# Designing a nanobody against methylated-DNA--protein-cysteine methyltransferase

The target is a bacterial methylated-DNA--protein-cysteine methyltransferase.

Target sequence: MESNKKSEYKDMPSVLGVIRLVATDAGLAAILWEGEDYTRTKLSVPERNDQNPILLKTEQQLTEYFAKTRTTFDIPLDFSGTEFQKKVWKALLNVPFGKTITYGGLAKILGDIKAVRAVGGALNKNPVAIIVPCHRIVGATGKMVGFAGGIANKTILLNLENKYKMPSLFDQ

Starting nanobody, numbered sequentially like the target: QVQLVESGGGLVQAEGSLRLSCLVSGDTSDVLFMGWYRQAPGKQREFVARIIILDGTTYADSVRGRFTISKDNSKKTLYLQMGSLQPEDTAVYYCRLGKKKLYWGQGTQVTVSS

Backbone model:
Amino acid sequence: MESNKKSEYKDMPSVLGVIRLVATDAGLAAILWEGEDYTRTKLSVPERNDQNPILLKTEQQLTEYFAKTRTTFDIPLDFSGTEFQKKVWKALLNVPFGKTITYGGLAKILGDIKAVRAVGGALNKNPVAIIVPCHRIVGATGKMVGFAGGIANKTILLNLENKYKMPSLFDQ
Amino acid sequence: QVQLVESGGGLVQAEGSLRLSCLVSGDTSDVLFMGWYRQAPGKQREFVARIIILDGTTYADSVRGRFTISKDNSKKTLYLQMGSLQPEDTAVYYCRLGKKKLYWGQGTQVTVSS
């Protein structure tokens, strides 16, 4: 059981709202949206530390990603989950910036085309959104289907990777 | 460089409705998101609702289905339509705006009588 590890957090503003970055000694453990059910991480209540080196590195790389000057991440990750979940999340790391695959495609890569439903469950439990790119997994017709952070967040991330300029909230 | 002015608070009977407004003045370029937060006496300030680009909205579980966040881009105004109000919704409500920095309004009191 990997629950209740000591962890620290830092919050940052983003085009997705305020996001909370959570790290353990071993690496980045979670990226959470404000208003999300934080108990899904199974971490102890994290302590704020705006000077945590992993969190500072994460914040810098996410800032570059949102500014469209970074397409890959170099951040140690500390996954907490079942062996199947970790297998799915590690496979996601191989889906390149600006590309998408289907849920069935991911299940096939994992060696079990029948596992589509289980793959979807693991994506919904992704603890490290954005860096583990579950937003790059789409429905068979290309339709935008469920995403733990909401369909709007998924759409924003896909549009960002398609090199569109993101408008200000009041630009319309 | 922005200012946020909330309005629309007041006293309302349980099961009633109220609409809060937050007028944004100053530089509205590069606004990432806006939201509503609230703080009841003796409690920590808590998230209520957030709106991001593409009309992406998120609500705290305690208000989902009862409150609606929206905006009017031409008026530079954020709204919170509050329905089915209960005494536990009594709080000071704050407007929040995210750019590179976070900005807060001064708050507006909402009091729900039983």

All structures and binding changes here are computed predictions, not experimental observations.

## Step 1: I52D

Problem: The starting nanobody has no reliably modelled position on the target, so its contacts are unknown. What happens when its CDR2 residue Ile52 becomes aspartate?

Solution: Predicted affinity decreases, and the pose remains uncertain. A charge may be a poor substitute for a hydrophobic side chain here, though no contacts confirm that.

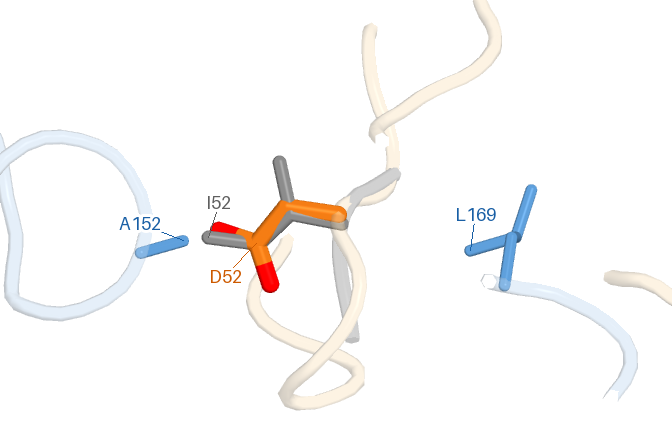
I52D near target Ala152 and Leu169, with the old binder overlaid on the new pose (old side chain gray, new orange, target blue). Only one of the repeated predictions is pictured each time, with dashes for its possible hydrogen bonds; some don't hold up in repeat predictions, and the text doesn't count them.

## Step 2: S29N/V31W/G56P

Problem: The binder's Ser29 and Val31 in CDR1 and Gly56 in CDR2 have no known partners. How do two larger side chains and a rigid proline fare?

Solution: The calculation disfavors them. With no dependable pose, bulk and stiffness cannot be separated as causes.

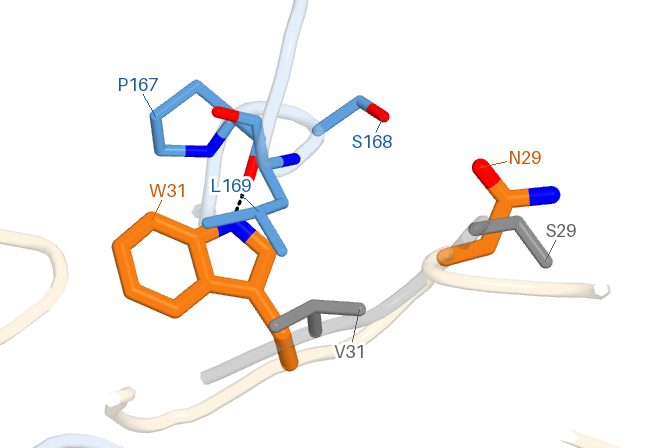
V31W and S29N near target Pro167, Ser168 and Leu169, with the old binder overlaid on the new pose.

## Step 3: R96I

Problem: The binder's Arg96, in CDR3, also has no assigned contact. What does trading its charge for isoleucine do?

Solution: The variant is predicted to bind worse. Its placement is unresolved, but this lone swap suggests that arginine's charge or reach is useful.

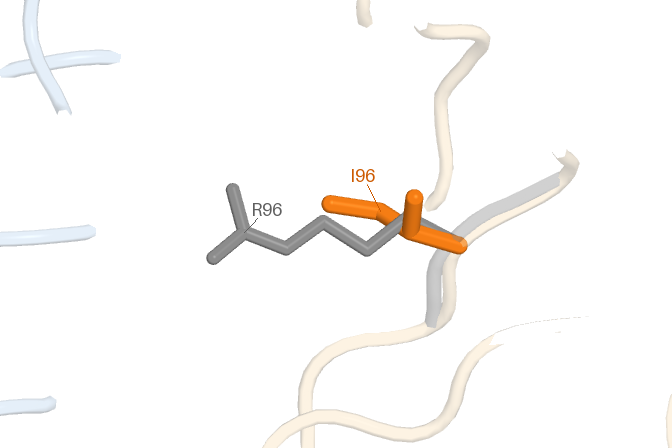
R96I, with the old binder overlaid on the new pose and no target residue close enough to draw.

## Step 4: S29P/D30W/L102A

Problem: What if CDR1 takes proline and tryptophan at Ser29 and Asp30, while CDR3's Leu102 shrinks to alanine? None has an established partner.

Solution: This combination is disfavored. No trustworthy interface emerges to explain why.

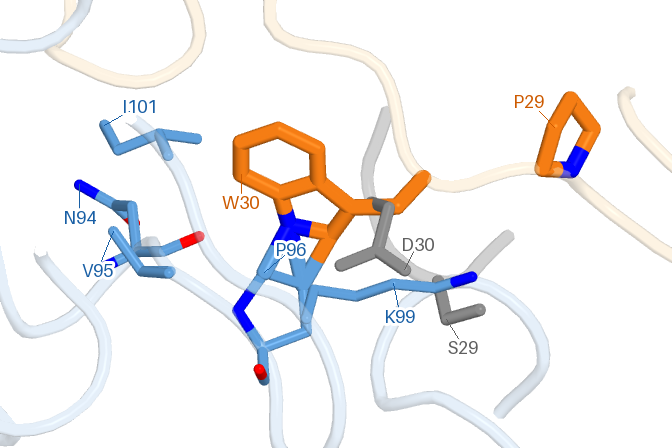
D30W and S29P near target Asn94, Val95, Pro96, Lys99 and Ile101, with the old binder overlaid.

## Step 5: L32M/R50I/G56P

Problem: With contacts still unknown, CDR1's Leu32 becomes methionine, while CDR2 loses Arg50's charge and Gly56's flexibility. How does the model respond?

Solution: It predicts worse binding and settles on no clear pose. Proline at 56 has now appeared in two disfavored variants, but never alone.

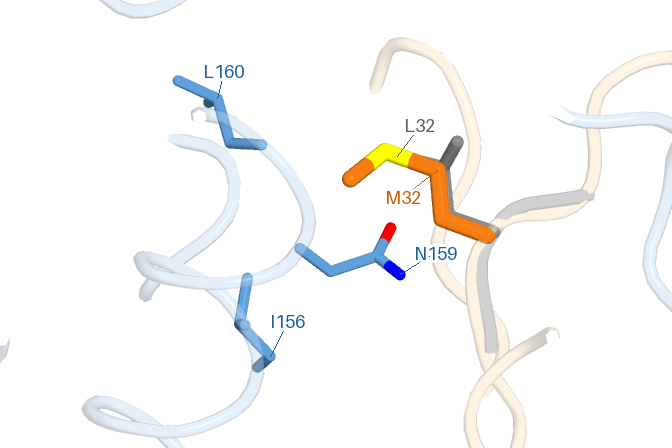
L32M near target Ile156, Asn159 and Leu160, with the old binder overlaid.

## Step 6: S29N/V31A/R50Y

Problem: The partners of binder Ser29, Val31 and Arg50 remain undefined. What comes of asparagine and alanine in CDR1, with tyrosine in CDR2?

Solution: Predicted affinity decreases. The geometry is too uncertain to supply a reason.

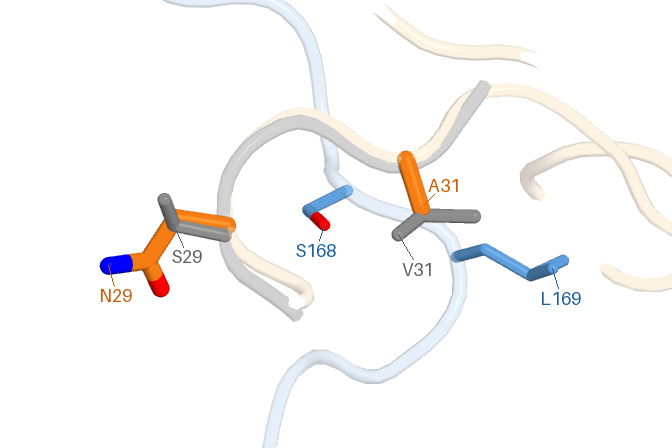
V31A and S29N near target Ser168 and Leu169, with the old binder overlaid.

## Step 7: S29W/L32T

Problem: In CDR1, Ser29 grows into tryptophan and Leu32 becomes the smaller, polar threonine. Neither has known contacts, so does moving bulk along the loop matter?

Solution: The pair is predicted to bind worse. Losing leucine's hydrophobic surface could contribute, but there is no reliable pose to check.

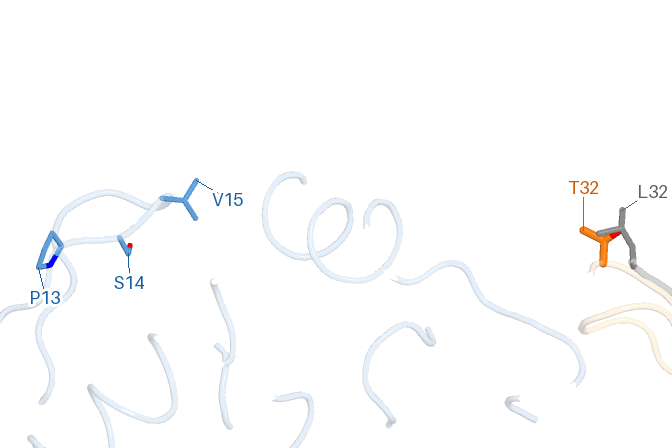
L32T near target Pro13, Ser14 and Val15.

## Step 8: F33L/I53M

Problem: Phe33 in CDR1 and Ile53 in CDR2, both without assigned partners, change shape but stay hydrophobic. What do such conservative swaps do?

Solution: They are disfavored, with no clear structural explanation. The starting sequence is still the best design so far.

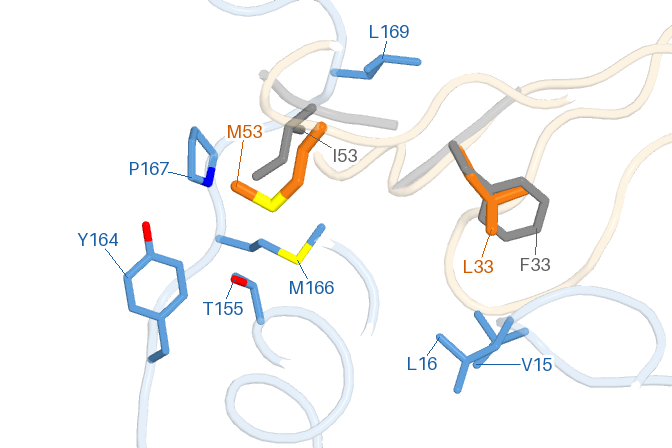
I53M and F33L near target residues including Val15, Leu16, Met166 and Leu169, with the old binder overlaid.

## Step 9: T57I

Problem: CDR2's Thr57 has no known contact. What follows when it becomes isoleucine, similarly branched but nonpolar?

Solution: Predicted affinity increases, and T57I is carried forward. The nanobody now has a pose clear enough to interpret, yet Ile57 makes no consistent contact with the target. The effect may be indirect, perhaps through the shape of CDR2.

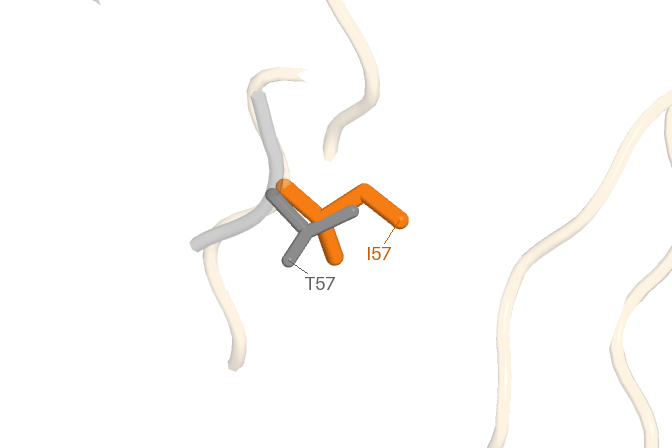
T57I, with no target residue close enough to draw.

## Step 10: I52T/I53V/D55G

Problem: In the best design so far, CDR2's Ile52 rests against target Leu16 and Ile156. Its neighbor Ile53 meets target Val15, Ile156, Met166, Pro167 and Leu169, while binder Asp55 has no stable partner. What if all three shrink?

Solution: The variant is predicted to bind worse, and its pose becomes uncertain. Threonine's hydroxyl may suit the two hydrophobic partners poorly, echoing aspartate in step 1, though the other swaps could contribute.

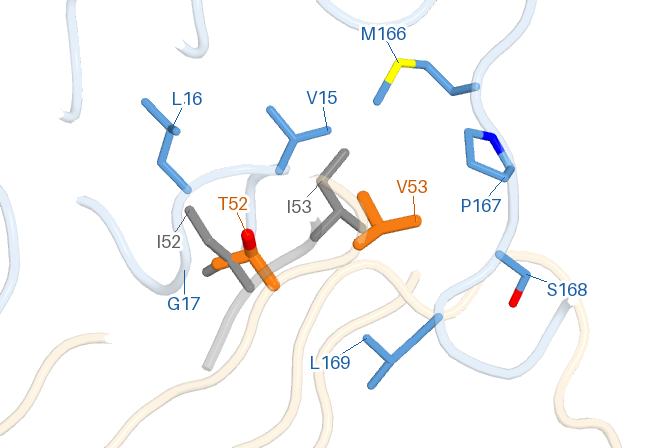
I53V and I52T near target Val15 to Gly17 and Met166 to Leu169.

## Step 11: D30S/I51Q

Problem: The backbone of CDR1's Asp30 hydrogen-bonds to target Ser168, and CDR2's Ile51 lies against target Leu169. How do serine and glutamine compare?

Solution: The calculation disfavors them and no longer places the binder reliably. Serine could keep a backbone bond, so polar glutamine beside the target's leucine seems the likelier cost.

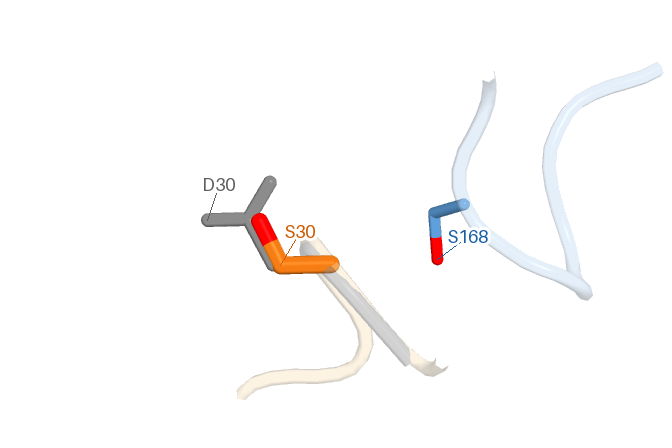
D30S near target Ser168, with the variant overlaid on the earlier pose.

## Step 12: R50S/T58S/L102G

Problem: CDR2's Arg50 forms a salt bridge with target Glu34 and hydrogen-bonds to its backbone, while binder Thr58 grazes the same residue. CDR3's Leu102 sits against target Pro13. What do two serines and a glycine do?

Solution: Predicted affinity decreases, and the defined pose is lost. Serine lacks arginine's charge and reach, and glycine has no side chain to cover the proline, so either loss could be responsible.

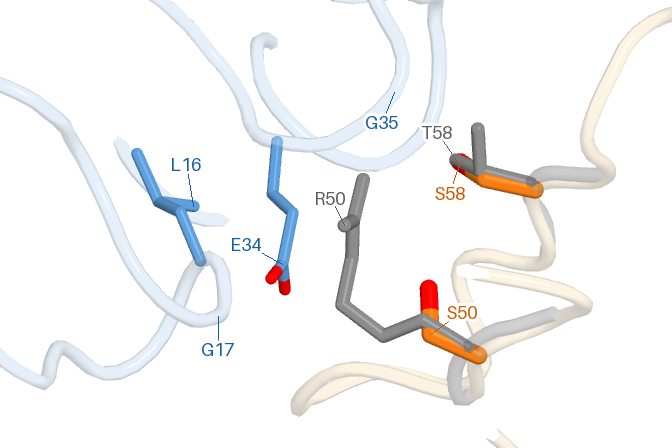
R50S and T58S near target Leu16, Gly17, Glu34 and Gly35, overlaid on the earlier pose.

## Step 13: I52L/I53V

Problem: Binder Ile52 touches target Leu16 and Ile156, while binder Ile53 spans target Val15, Ile156 and the loop around Pro167. What happens with leucine and valine in their places?

Solution: The pair is favored and joins T57I in the best design so far. Leu52 keeps both partners, and Val53 retains only target Ile156 and Leu169. Binder Leu54 gains contacts with target Asn159 and Met166, suggesting that the loop settles differently while staying hydrophobic. I53V also appeared in the disfavored step 10, so it cannot be credited alone.

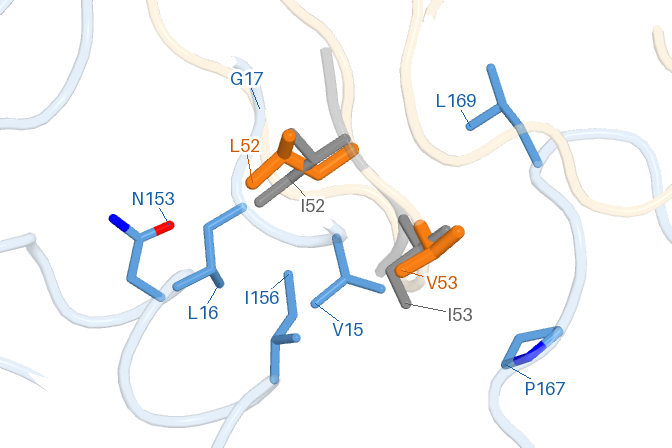
I53V and I52L near target residues including Val15, Leu16, Ile156 and Leu169.

## Step 14: D30Y/L52M

Problem: Binder Asp30 bonds through its backbone to target Ser168, and binder Leu52 bridges target Leu16 and Ile156. How do tyrosine and methionine fare?

Solution: Predicted affinity decreases sharply, leaving no dependable pose. Flexible methionine may fit less snugly than leucine, or tyrosine may disturb CDR1.

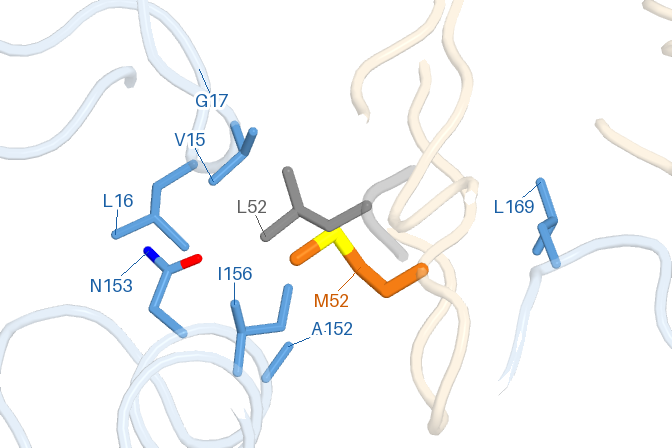
L52M near target residues including Leu16, Ala152, Asn153 and Ile156.

## Step 15: V31I/G56V/L102F

Problem: CDR1's Val31 makes backbone hydrogen bonds to target Ser168 and Leu169 and leans on the latter. CDR2's Gly56 just brushes target Ala152, and CDR3's Leu102 contacts target Pro13 and Val18. What does extra hydrophobic bulk at all three do?

Solution: The design is predicted to bind far better, and all three swaps are kept. Ile31 preserves valine's interactions and also reaches target Phe170. Val56 lies against the target's helical Ala152 and Ile156. Phe102 covers target Asp11 and Met12 as well as Pro13 and Val18.

Elsewhere, binder Leu32 picks up target Pro13, and binder Lys71 picks up target Phe170. Binder Thr28, Phe47 and Leu54 lose their packing with target Phe170, Gly35 and Met166, respectively. Fuller coverage of three patches probably outweighs those losses, though each swap's share is unknown.

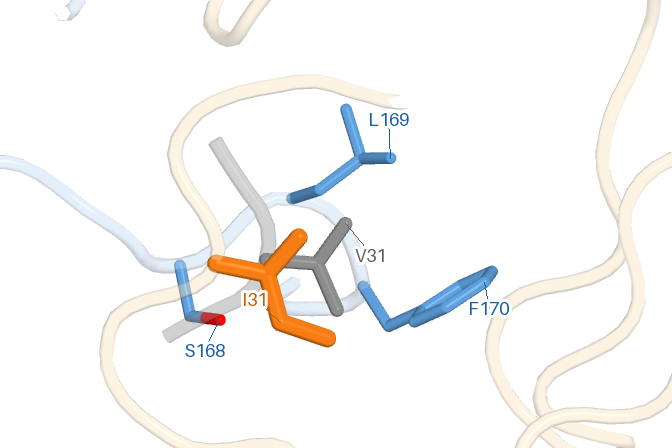
V31I near target Ser168, Leu169 and Phe170.

## Step 16: M34I/F102N

Problem: The binder's Met34, in CDR1, touches target Leu169 and Phe170, while its Phe102 covers target Asp11 to Pro13 and Val18. What do isoleucine and asparagine bring?

Solution: The calculation strongly disfavors them, and the pose becomes unreliable. Small, polar asparagine probably cannot replace the ring's broad surface, and isoleucine may lack methionine's reach.

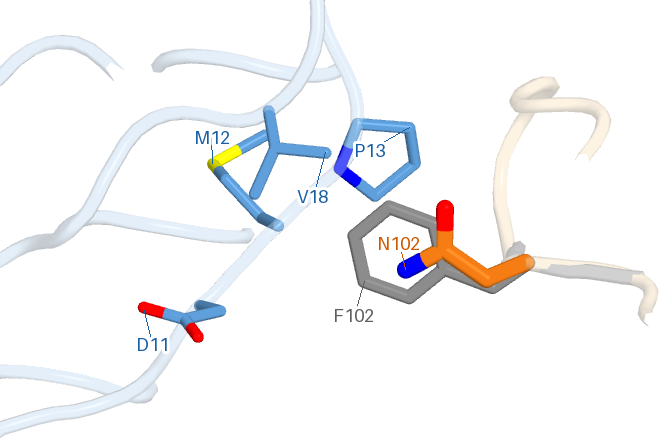
F102N near target Asp11, Met12, Pro13 and Val18, overlaid on the earlier pose.

## Step 17: S29E/K99E

Problem: CDR1's Ser29 lightly touches target Ser168, and CDR3's Lys99 skims target Pro13. What if both become glutamate?

Solution: The variant is predicted to bind far worse and has no clear placement. Such light contacts do not explain so large a change. Added negative charge might repel acidic target residues or reshape the binder's loops.

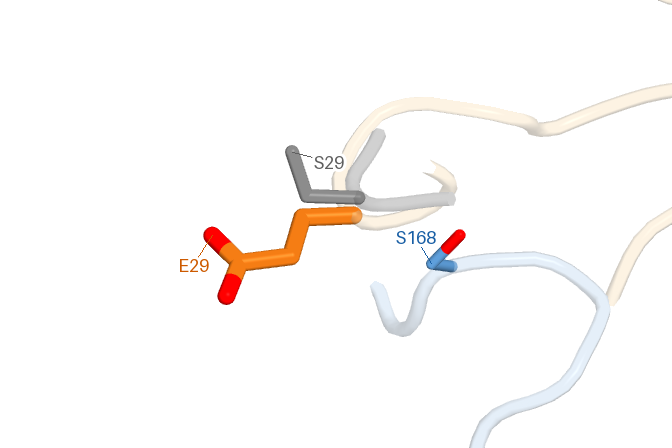
S29E near target Ser168, overlaid on the earlier pose.

## The resulting design: V31I/I52L/I53V/G56V/T57I/L102F

The best design overall comes from step 15. It is predicted to bind far better than the start, with moderate confidence in its modelled interface.

Final sequence: QVQLVESGGGLVQAEGSLRLSCLVSGDTSDILFMGWYRQAPGKQREFVARILVLDVITYADSVRGRFTISKDNSKKTLYLQMGSLQPEDTAVYYCRLGKKKFYWGQGTQVTVSS

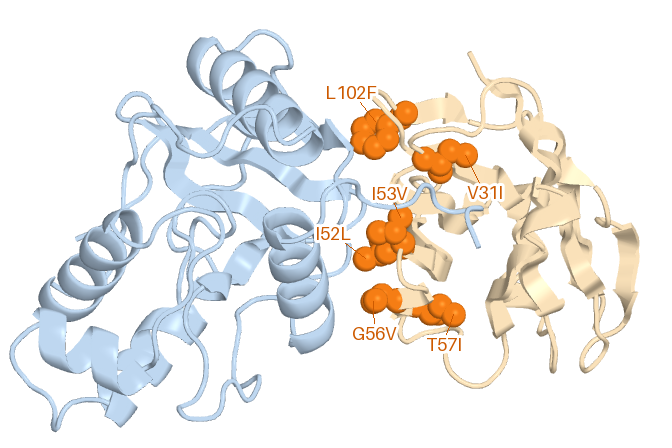
The whole complex, with the target pale blue, the binder pale orange and side chains that differ from the start as orange spheres.

## What this target wants from a binder

The predictions favor hydrophobic coverage of three patches. At the target's Leu169 and Phe170, the binder uses nonpolar Ile31, Met34 and Ile51, supported by framework residues including Val24 and Lys71. The backbones of binder Thr28, Asp30 and Ile31 hydrogen-bond to neighboring target Ser168, so CDR1's shape probably matters too.

Along the target helix carrying Ala152, Ile156 and Asn159, the model favors branched aliphatic side chains in CDR2: Leu52, Leu54 and Val56. Binder Ile57, the only swap favored on its own, appears to help indirectly. On the target stretch from Asp11 to Val18, the favored design places Leu32 and the aromatic rings of Phe33 and Phe102.

Target Glu34 provides the polar anchor, with salt bridges from binder Arg50 and Arg96 and a hydrogen bond from Tyr37. Every variant that removes either arginine is disfavored.

The predictions also argue against polar residues at binder positions 51 and 52, small or polar ones at 102, tryptophan or alanine at 31, proline at 56, and paired glutamates at 29 and 99. Most of these warnings come from combined swaps, so they are less certain than those against I52D and R96I, each tested alone.